A binder for this CENP-V/GFA domain-containing protein from leotiomyceta faces a mixed chemical problem. The site combines nonpolar side chains on β-strands with charged groups and polar loops, so covering it means displacing water from atoms that may then need new partners.

Target sequence: MPTNGRCLCGDVKVQITTPISTLSSLVCHCANCKRRSGGVASYAFMVPKEHASITGDNHVNHSDPNTSSGKPMQRSMCSRCGSPVRIIEGHAPDVWCLQYGLFADEVELPRPKLELFRSKACGWVAEVGEDVKETQ

The starting design, a 72-residue minibinder with three helices, served as the first lead: SRERRRRLFDRLYELYRRYQRNRHLLSQEAFDRLTIRLYGYSEMGPDEDIEDEMEAMVDELERMMDEEERRN

This is the structural model for those sequences.
Amino acid sequence: MPTNGRCLCGDVKVQITTPISTLSSLVCHCANCKRRSGGVASYAFMVPKEHASITGDNHVNHSDPNTSSGKPMQRSMCSRCGSPVRIIEGHAPDVWCLQYGLFADEVELPRPKLELFRSKACGWVAEVGEDVKETQ
Amino acid sequence: SRERRRRLFDRLYELYRRYQRNRHLLSQEAFDRLTIRLYGYSEMGPDEDIEDEMEAMVDELERMMDEEERRN
């Protein structure tokens, strides 16, 4: 069964058509992830684009050139409520990084599979990922 | 340096492309981890000092990819 998600106001709707339990997922502690998510870490599913869809008139994109790679990140959000929705890394356009919070109360959100940049985590935040990387 | 970093991202991108060409030979888990690493290092921002750590990771991924291709 597909899993449905939405932004805070509901104008942007997201669907993942493969089981959540099979998806790659991550938690990232880098500073940019904290800034853009507004949390002490950022949690996301990495979904092949053919297994996801996004609809809604208020889904807008910001092409962010401020990256380590030199290729812009495509960062989308709802223009009405500001909810972050999708990130596309410039070298991997076929994979969507979809924010965990979009699916709040739709499913039990799973433990993330990979925890990145643990060395940058707030000291009071426990390890949560199945596989923890201090510097990756 | 910016040149060293650019070359490291080029190497990581080539690993991504190698996997795409050989999807039936390499595990989905390996591809997912590679994609996550592209994402993670790109997110770190241009001023972060990441080159030594990134090079070690890229070296490891290249070895893993070479081994998987040899087994198939």

All structures and binding effects described here were predicted by a model, and experiments might give different answers. Each mutant was made from the current lead and compared with it.

## Mutant 1: S42P

S42P, near the end of binder helix 2, was predicted to be harmful. Ser42 had hydrogen-bonded to target Ser69 and Glu89 and, backbone to backbone, to Ser68. The mutant could not be placed reliably. Proline lacks both a hydroxyl and an amide hydrogen, and probably disrupted this arrangement.

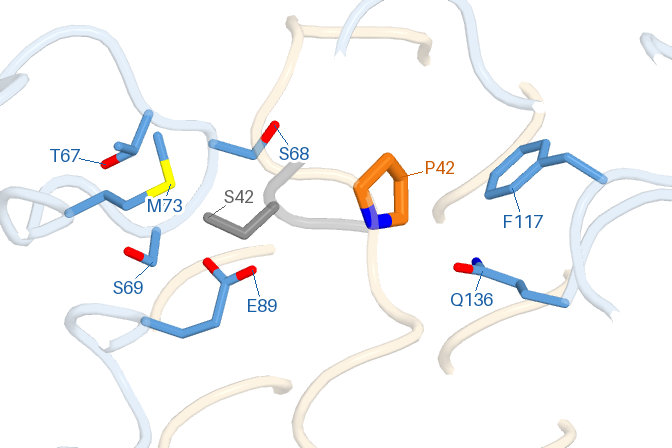
S42P near target Ser68, Ser69 and Glu89, with the old side chain gray, the new one orange and target residues blue. Here and below, any dashes link polar atoms that lie close in one sampled model; the discussion ignores those that don't recur across predictions.

## Mutant 2: R37Y

With R37Y in helix 2, predicted affinity rose. Arg37 had placed its positive charge near target Lys133. Tyrosine kept the hydrogen bond to target Gln136 and packed against that residue and Leu116, plausibly replacing repulsion with useful contact. This mutant became the current lead.

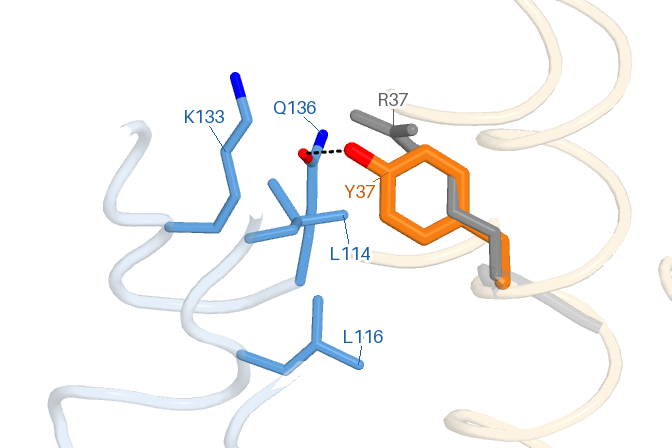
R37Y beside target Leu116, Lys133 and Gln136.

## Mutant 3: F9L, Y41R, P46L, E60K

The combination of F9L (helix 1), Y41R (helix 2), P46L (the following loop) and E60K (helix 3) was predicted to bind far more weakly. The leucines only grazed target Ser68, whereas Phe9 and Pro46 had rested against its loop, and Arg41 lost the tyrosine's packing with target Phe117. Position 60 had no lasting contact either way. No single mutation could be blamed.

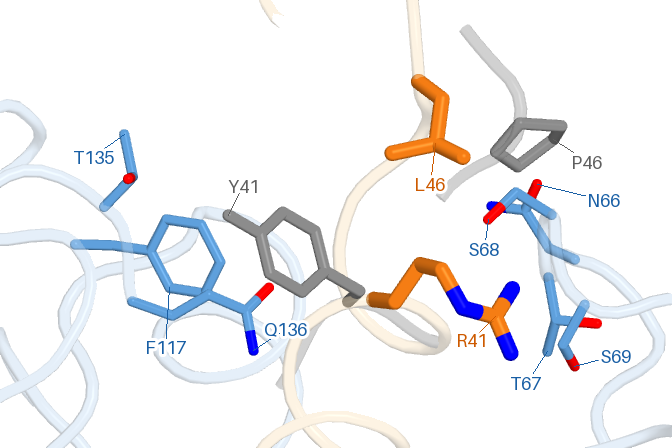
Y41R and P46L with target Asn66, Thr67, Ser68 and Phe117.

## Mutant 4: E43K

E43K, at the end of helix 2, was disfavored by the calculation. Glu43 had formed salt bridges with target Arg36 and Arg75. Lysine still packed against target Cys33 and Met73, but put a positive charge where a negative one had complemented the arginines, the likely cause of the decline.

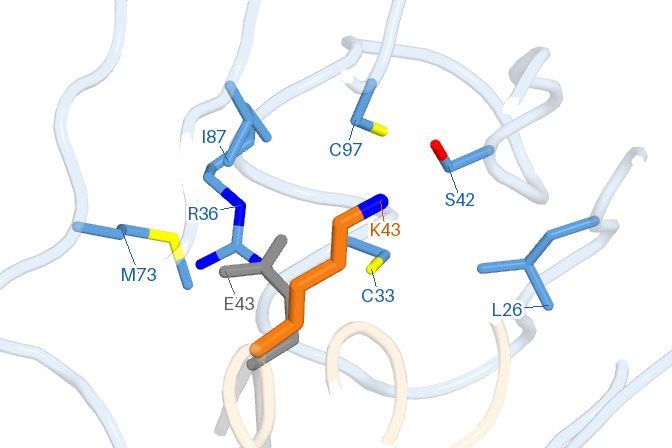
E43K among target Cys33, Arg36 and Met73.

## Mutant 5: F9H, L38V, E43P, G45M

A mutant carrying F9H in helix 1, L38V and E43P in helix 2, and G45M in the loop was much less likely to bind, by the model. No dependable complex emerged. Proline could not supply Glu43's salt bridges, but disturbing Phe9 on target Ser68 and Ser69, or Leu38 on target His91, may also have mattered.

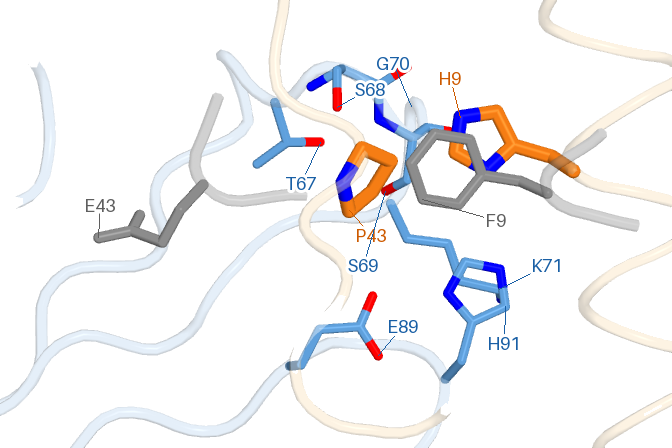
E43P and F9H laid onto the earlier design's pose, near target Ser68, Ser69 and His91.

## Mutant 6: E43D

Predicted affinity fell with E43D. Aspartate preserved the salt bridges to target Arg36 and Arg75 but, being one methylene shorter, no longer packed against target Cys30 and Cys33. This position apparently needed reach as well as charge.

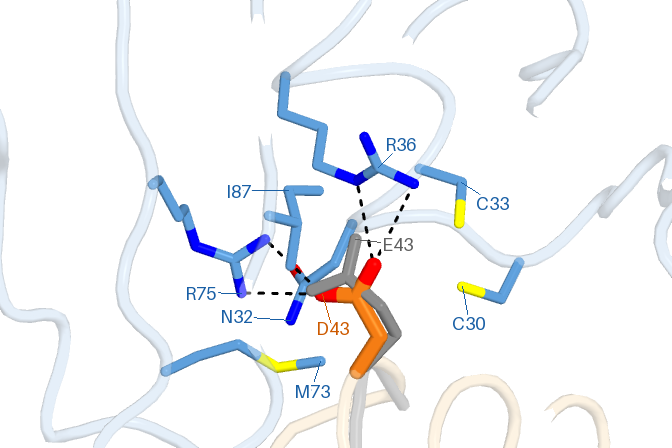
E43D with target Cys30, Cys33, Arg36 and Arg75.

## Mutant 7: F9W, Y39D, P46F, E53K

Together, F9W (helix 1), Y39D (helix 2), P46F (loop) and E53K (helix 3) were predicted to be very harmful. The binder's placement became uncertain. Tyr39 had lain among target Leu26, Met46, Met73, Ile87 and Cys97, where burying a carboxylate should be costly, although that mutation was not tested alone.

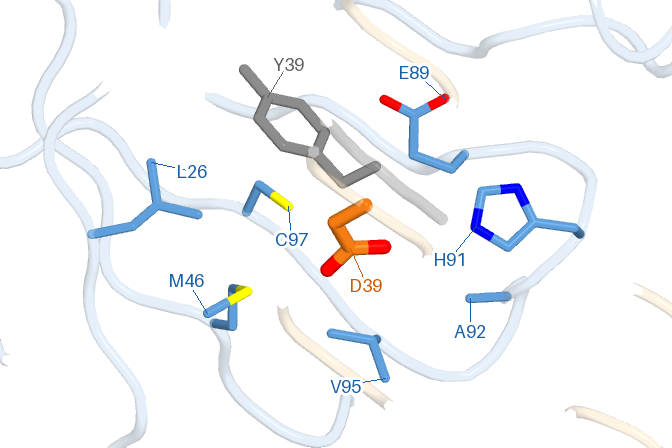
Y39D near target Leu26, Met46 and Cys97.

## Mutant 8: I50M

I50M, in the loop before helix 3, was predicted to be harmless but brought no clear gain. Either nonpolar side chain merely brushed target Ser68, so little seemed to be at stake. The current lead kept Ile50.

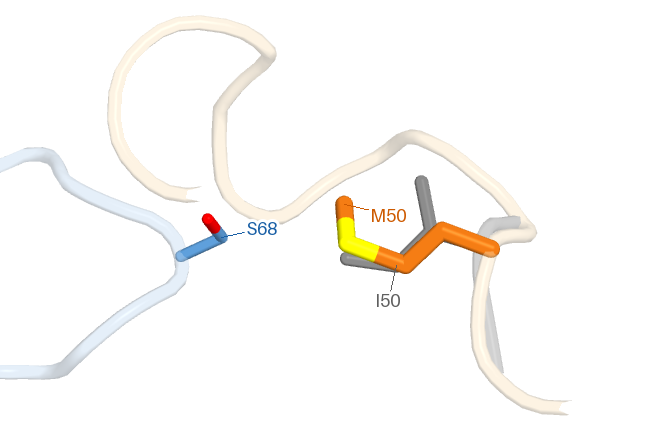
I50M and target Ser68.

## Mutant 9: Y13T, Y16A, Y39L, E43H

Y13T and Y16A in helix 1, combined with Y39L and E43H in helix 2, were strongly disfavored. Thr13 stayed on target His91, while Ala16 lost contact with target Ala92. Leu39 no longer reached target Leu26, Met73 or Ile87, and His43 made no salt bridges. Lost packing and lost charge pairing probably both contributed.

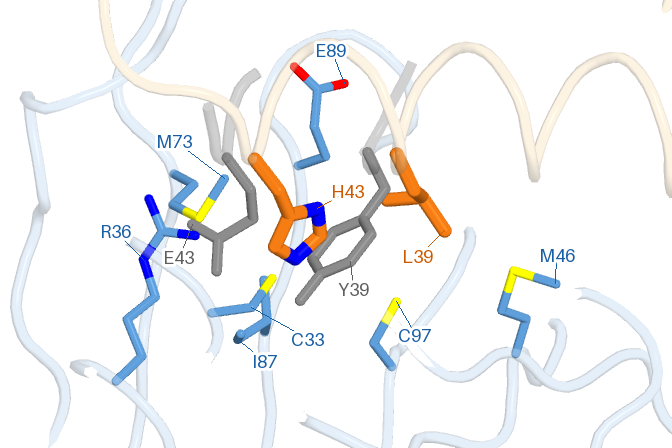
E43H and Y39L amid target Arg36, Met46, Met73 and Ile87.

## Mutant 10: Y39F

The helix 2 mutant Y39F was predicted to bind more tightly. Removing the hydroxyl cost a hydrogen bond to target Arg36, but the ring stayed against target Leu26, Met73, Ile87 and Cys97, exchanging Met46 for Cys33. In such nonpolar surroundings, the hydrogen bond may not have repaid the cost of stripping water from the hydroxyl. The current lead now carried R37Y and Y39F.

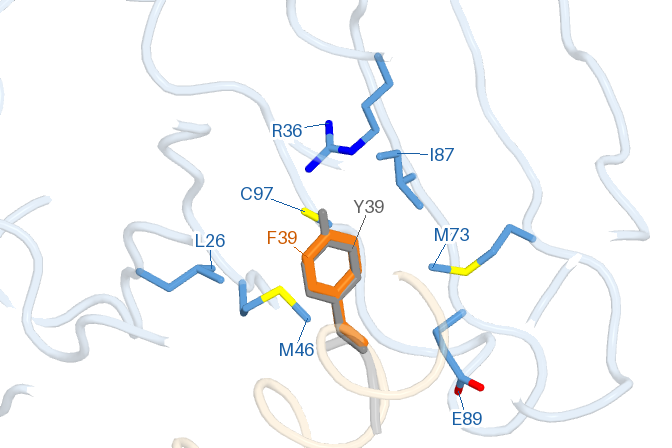
Y39F with target Leu26, Arg36, Met73, Ile87 and Cys97.

## Mutant 11: S42D

With S42D in helix 2, predicted affinity fell sharply. Aspartate gained hydrogen bonds to target Ser68 and Ser69, but set a negative charge beside target Glu89, which had been the serine's hydrogen-bond partner. Binder Phe31, Ile36 and Phe39 also lost some packing. In this background, those costs seemingly outweighed the new bonds.

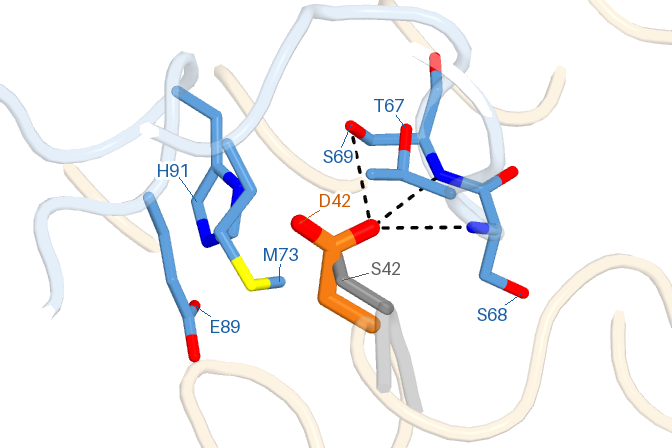
S42D next to target Ser68, Ser69 and Glu89.

## Mutant 12: M44A

M44A, in the loop just after helix 2, was predicted to weaken binding. Alanine still touched target Phe117 and gained a backbone hydrogen bond to target Ser68, but a methyl group presumably covered less of the ring than methionine had. The salt bridge from binder Arg33 to target Asp131 also disappeared.

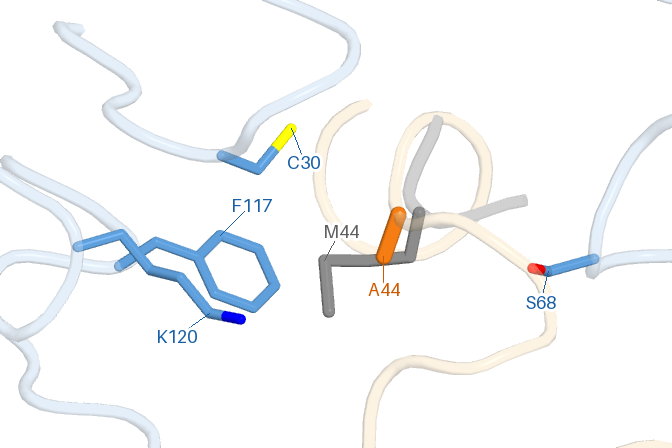
M44A near target Ser68 and Phe117.

## Mutant 13: A56R

A56R in helix 3 was disfavored by the calculation. Neither residue made a sustained contact with the target. Elsewhere, binder Ile36 left target Met46 while binder Tyr37 reached target Leu114, shifts that did not clearly explain the result.

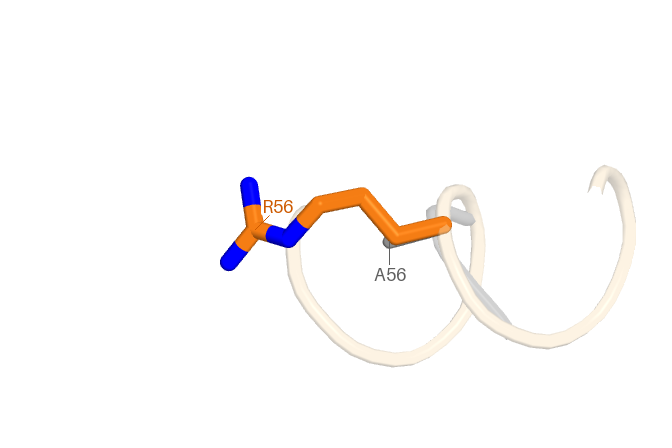
A56R, with no target residue near enough to draw.

## Mutant 14: F9W

F9W in helix 1 left predicted affinity essentially unchanged. Tryptophan kept phenylalanine's contacts with target Ser69 and His91, adding packing against Ser68 and a hydrogen bond to its backbone. Either aromatic side chain appeared adequate, and the current lead retained Phe9.

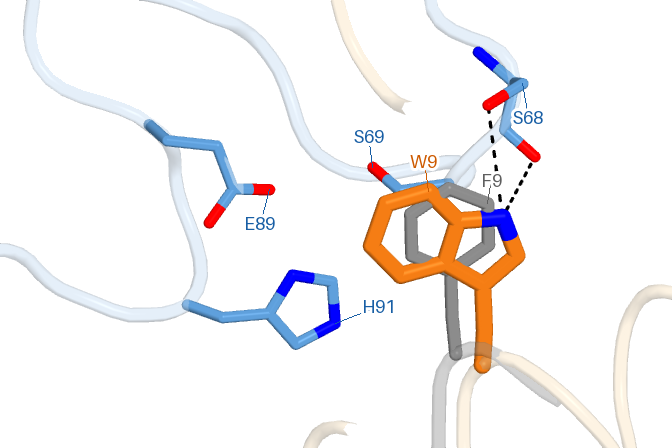
F9W beside target Ser68, Ser69 and His91.

## Mutant 15: Y16F, I36V, E53R, A56V

With Y16F (helix 1), I36V (helix 2), E53R and A56V (both helix 3), the design was less likely to bind, by the model. Phe16 added contact with target Val95, and the helix 3 contacts changed little. The shorter Val36 kept target Leu26, Leu114 and Leu116 but lost Met46. That loss also occurred harmlessly with F9W, so the cause remained unclear.

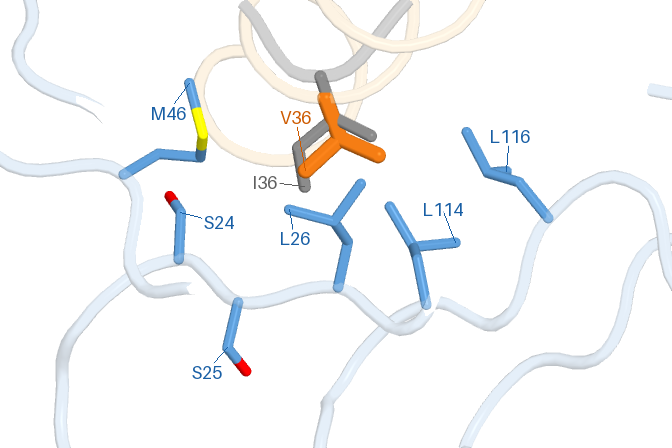
I36V among target Leu26, Met46, Leu114 and Leu116.

## Mutant 16: Y13S, Y41S, E43W, G45H

Combining Y13S (helix 1), Y41S and E43W (helix 2) and G45H (loop) lowered predicted affinity greatly. The model found no convincing binding geometry. Tryptophan could not form salt bridges with target Arg36 and Arg75, and Y13S removed a ring from target His91, but the individual effects could not be separated.

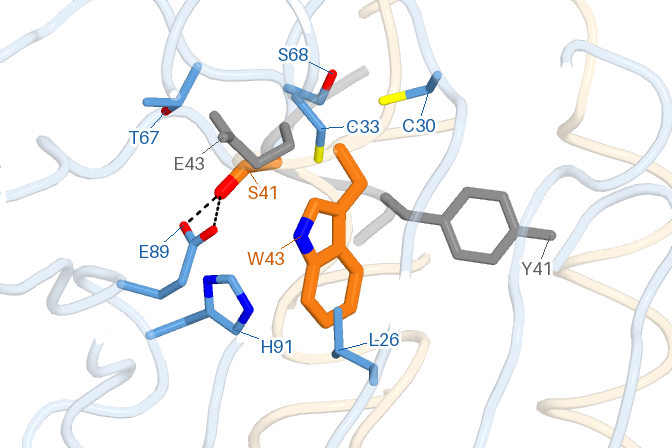
E43W and Y41S with target Cys30, Cys33 and Ser68.

## Mutant 17: G40A, Y41F, S42D, A56R

G40A, Y41F and S42D in helix 2, together with A56R in helix 3, were favored by the calculation, and all passed into the current lead. Gly40 and Tyr41 had made only glancing contact, whereas Ala40 and Phe41 packed against target Phe117. Asp42 hydrogen-bonded to target Ser68 and Ser69, though still close to Glu89, and Arg56 had no steady partner.

S42D and A56R had each been predicted to be harmful alone, so context mattered. Better packing on target Phe117, perhaps aided by alanine's preference for helices, may have offset their costs or seated the aspartate more favorably.

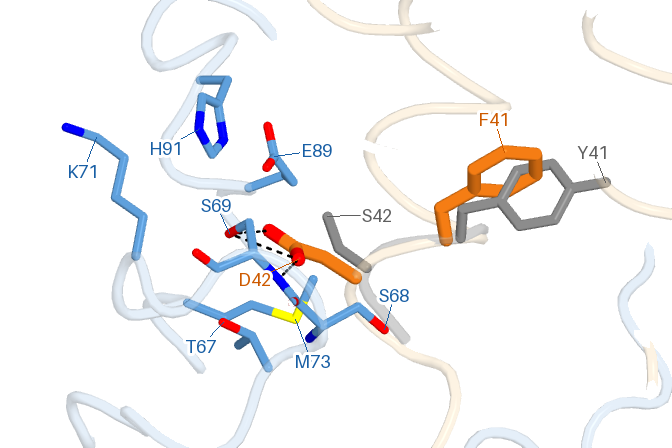
S42D and Y41F near target Thr67, Ser68, Ser69 and Glu89.

## What the predictions favored

Mutant 17 was the best design overall, predicted to bind far more tightly than the start. It carried R37Y, Y39F, G40A, Y41F, S42D and A56R.

Final sequence: SRERRRRLFDRLYELYRRYQRNRHLLSQEAFDRLTIYLFAFDEMGPDEDIEDEMERMVDELERMMDEEERRN

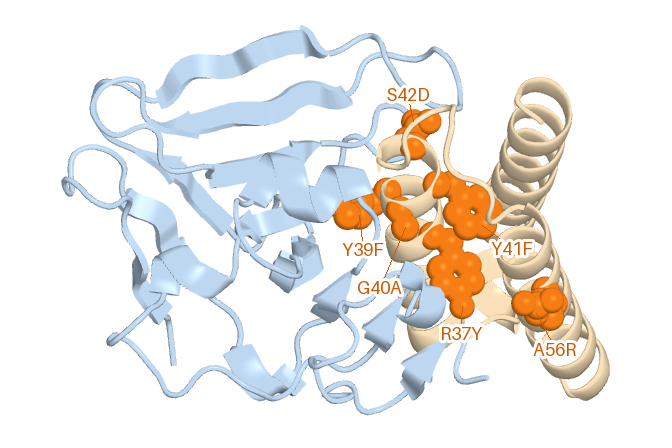
The final complex, with the target pale blue, the binder pale orange and side chains that differ from the start as orange spheres.

Helix 2 carried most of the modelled interface. At binder position 39, the predictions favored an aromatic ring without a hydroxyl, set against target Leu26, Ile87 and Cys97, with binder Ile36 covering the adjoining nonpolar surface. At position 43 they favored glutamate, which paired with target Arg36 and Arg75 while reaching Cys33. At position 37, near target Lys133, tyrosine was preferred to arginine.

Around these residues, the favored design placed nonpolar Ala40, Phe41 and Met44 on target Phe117, and aromatic Phe9 and Tyr13 on target His91. Position 42 appeared to need a small hydrogen-bonding side chain, with aspartate favored only alongside its accompanying mutations. The calculations argued against proline at 42, a shortened or positive side chain at 43 and truncation at 44. Less certainly, because the evidence came from combined mutations, they also argued against giving up the ring at 39.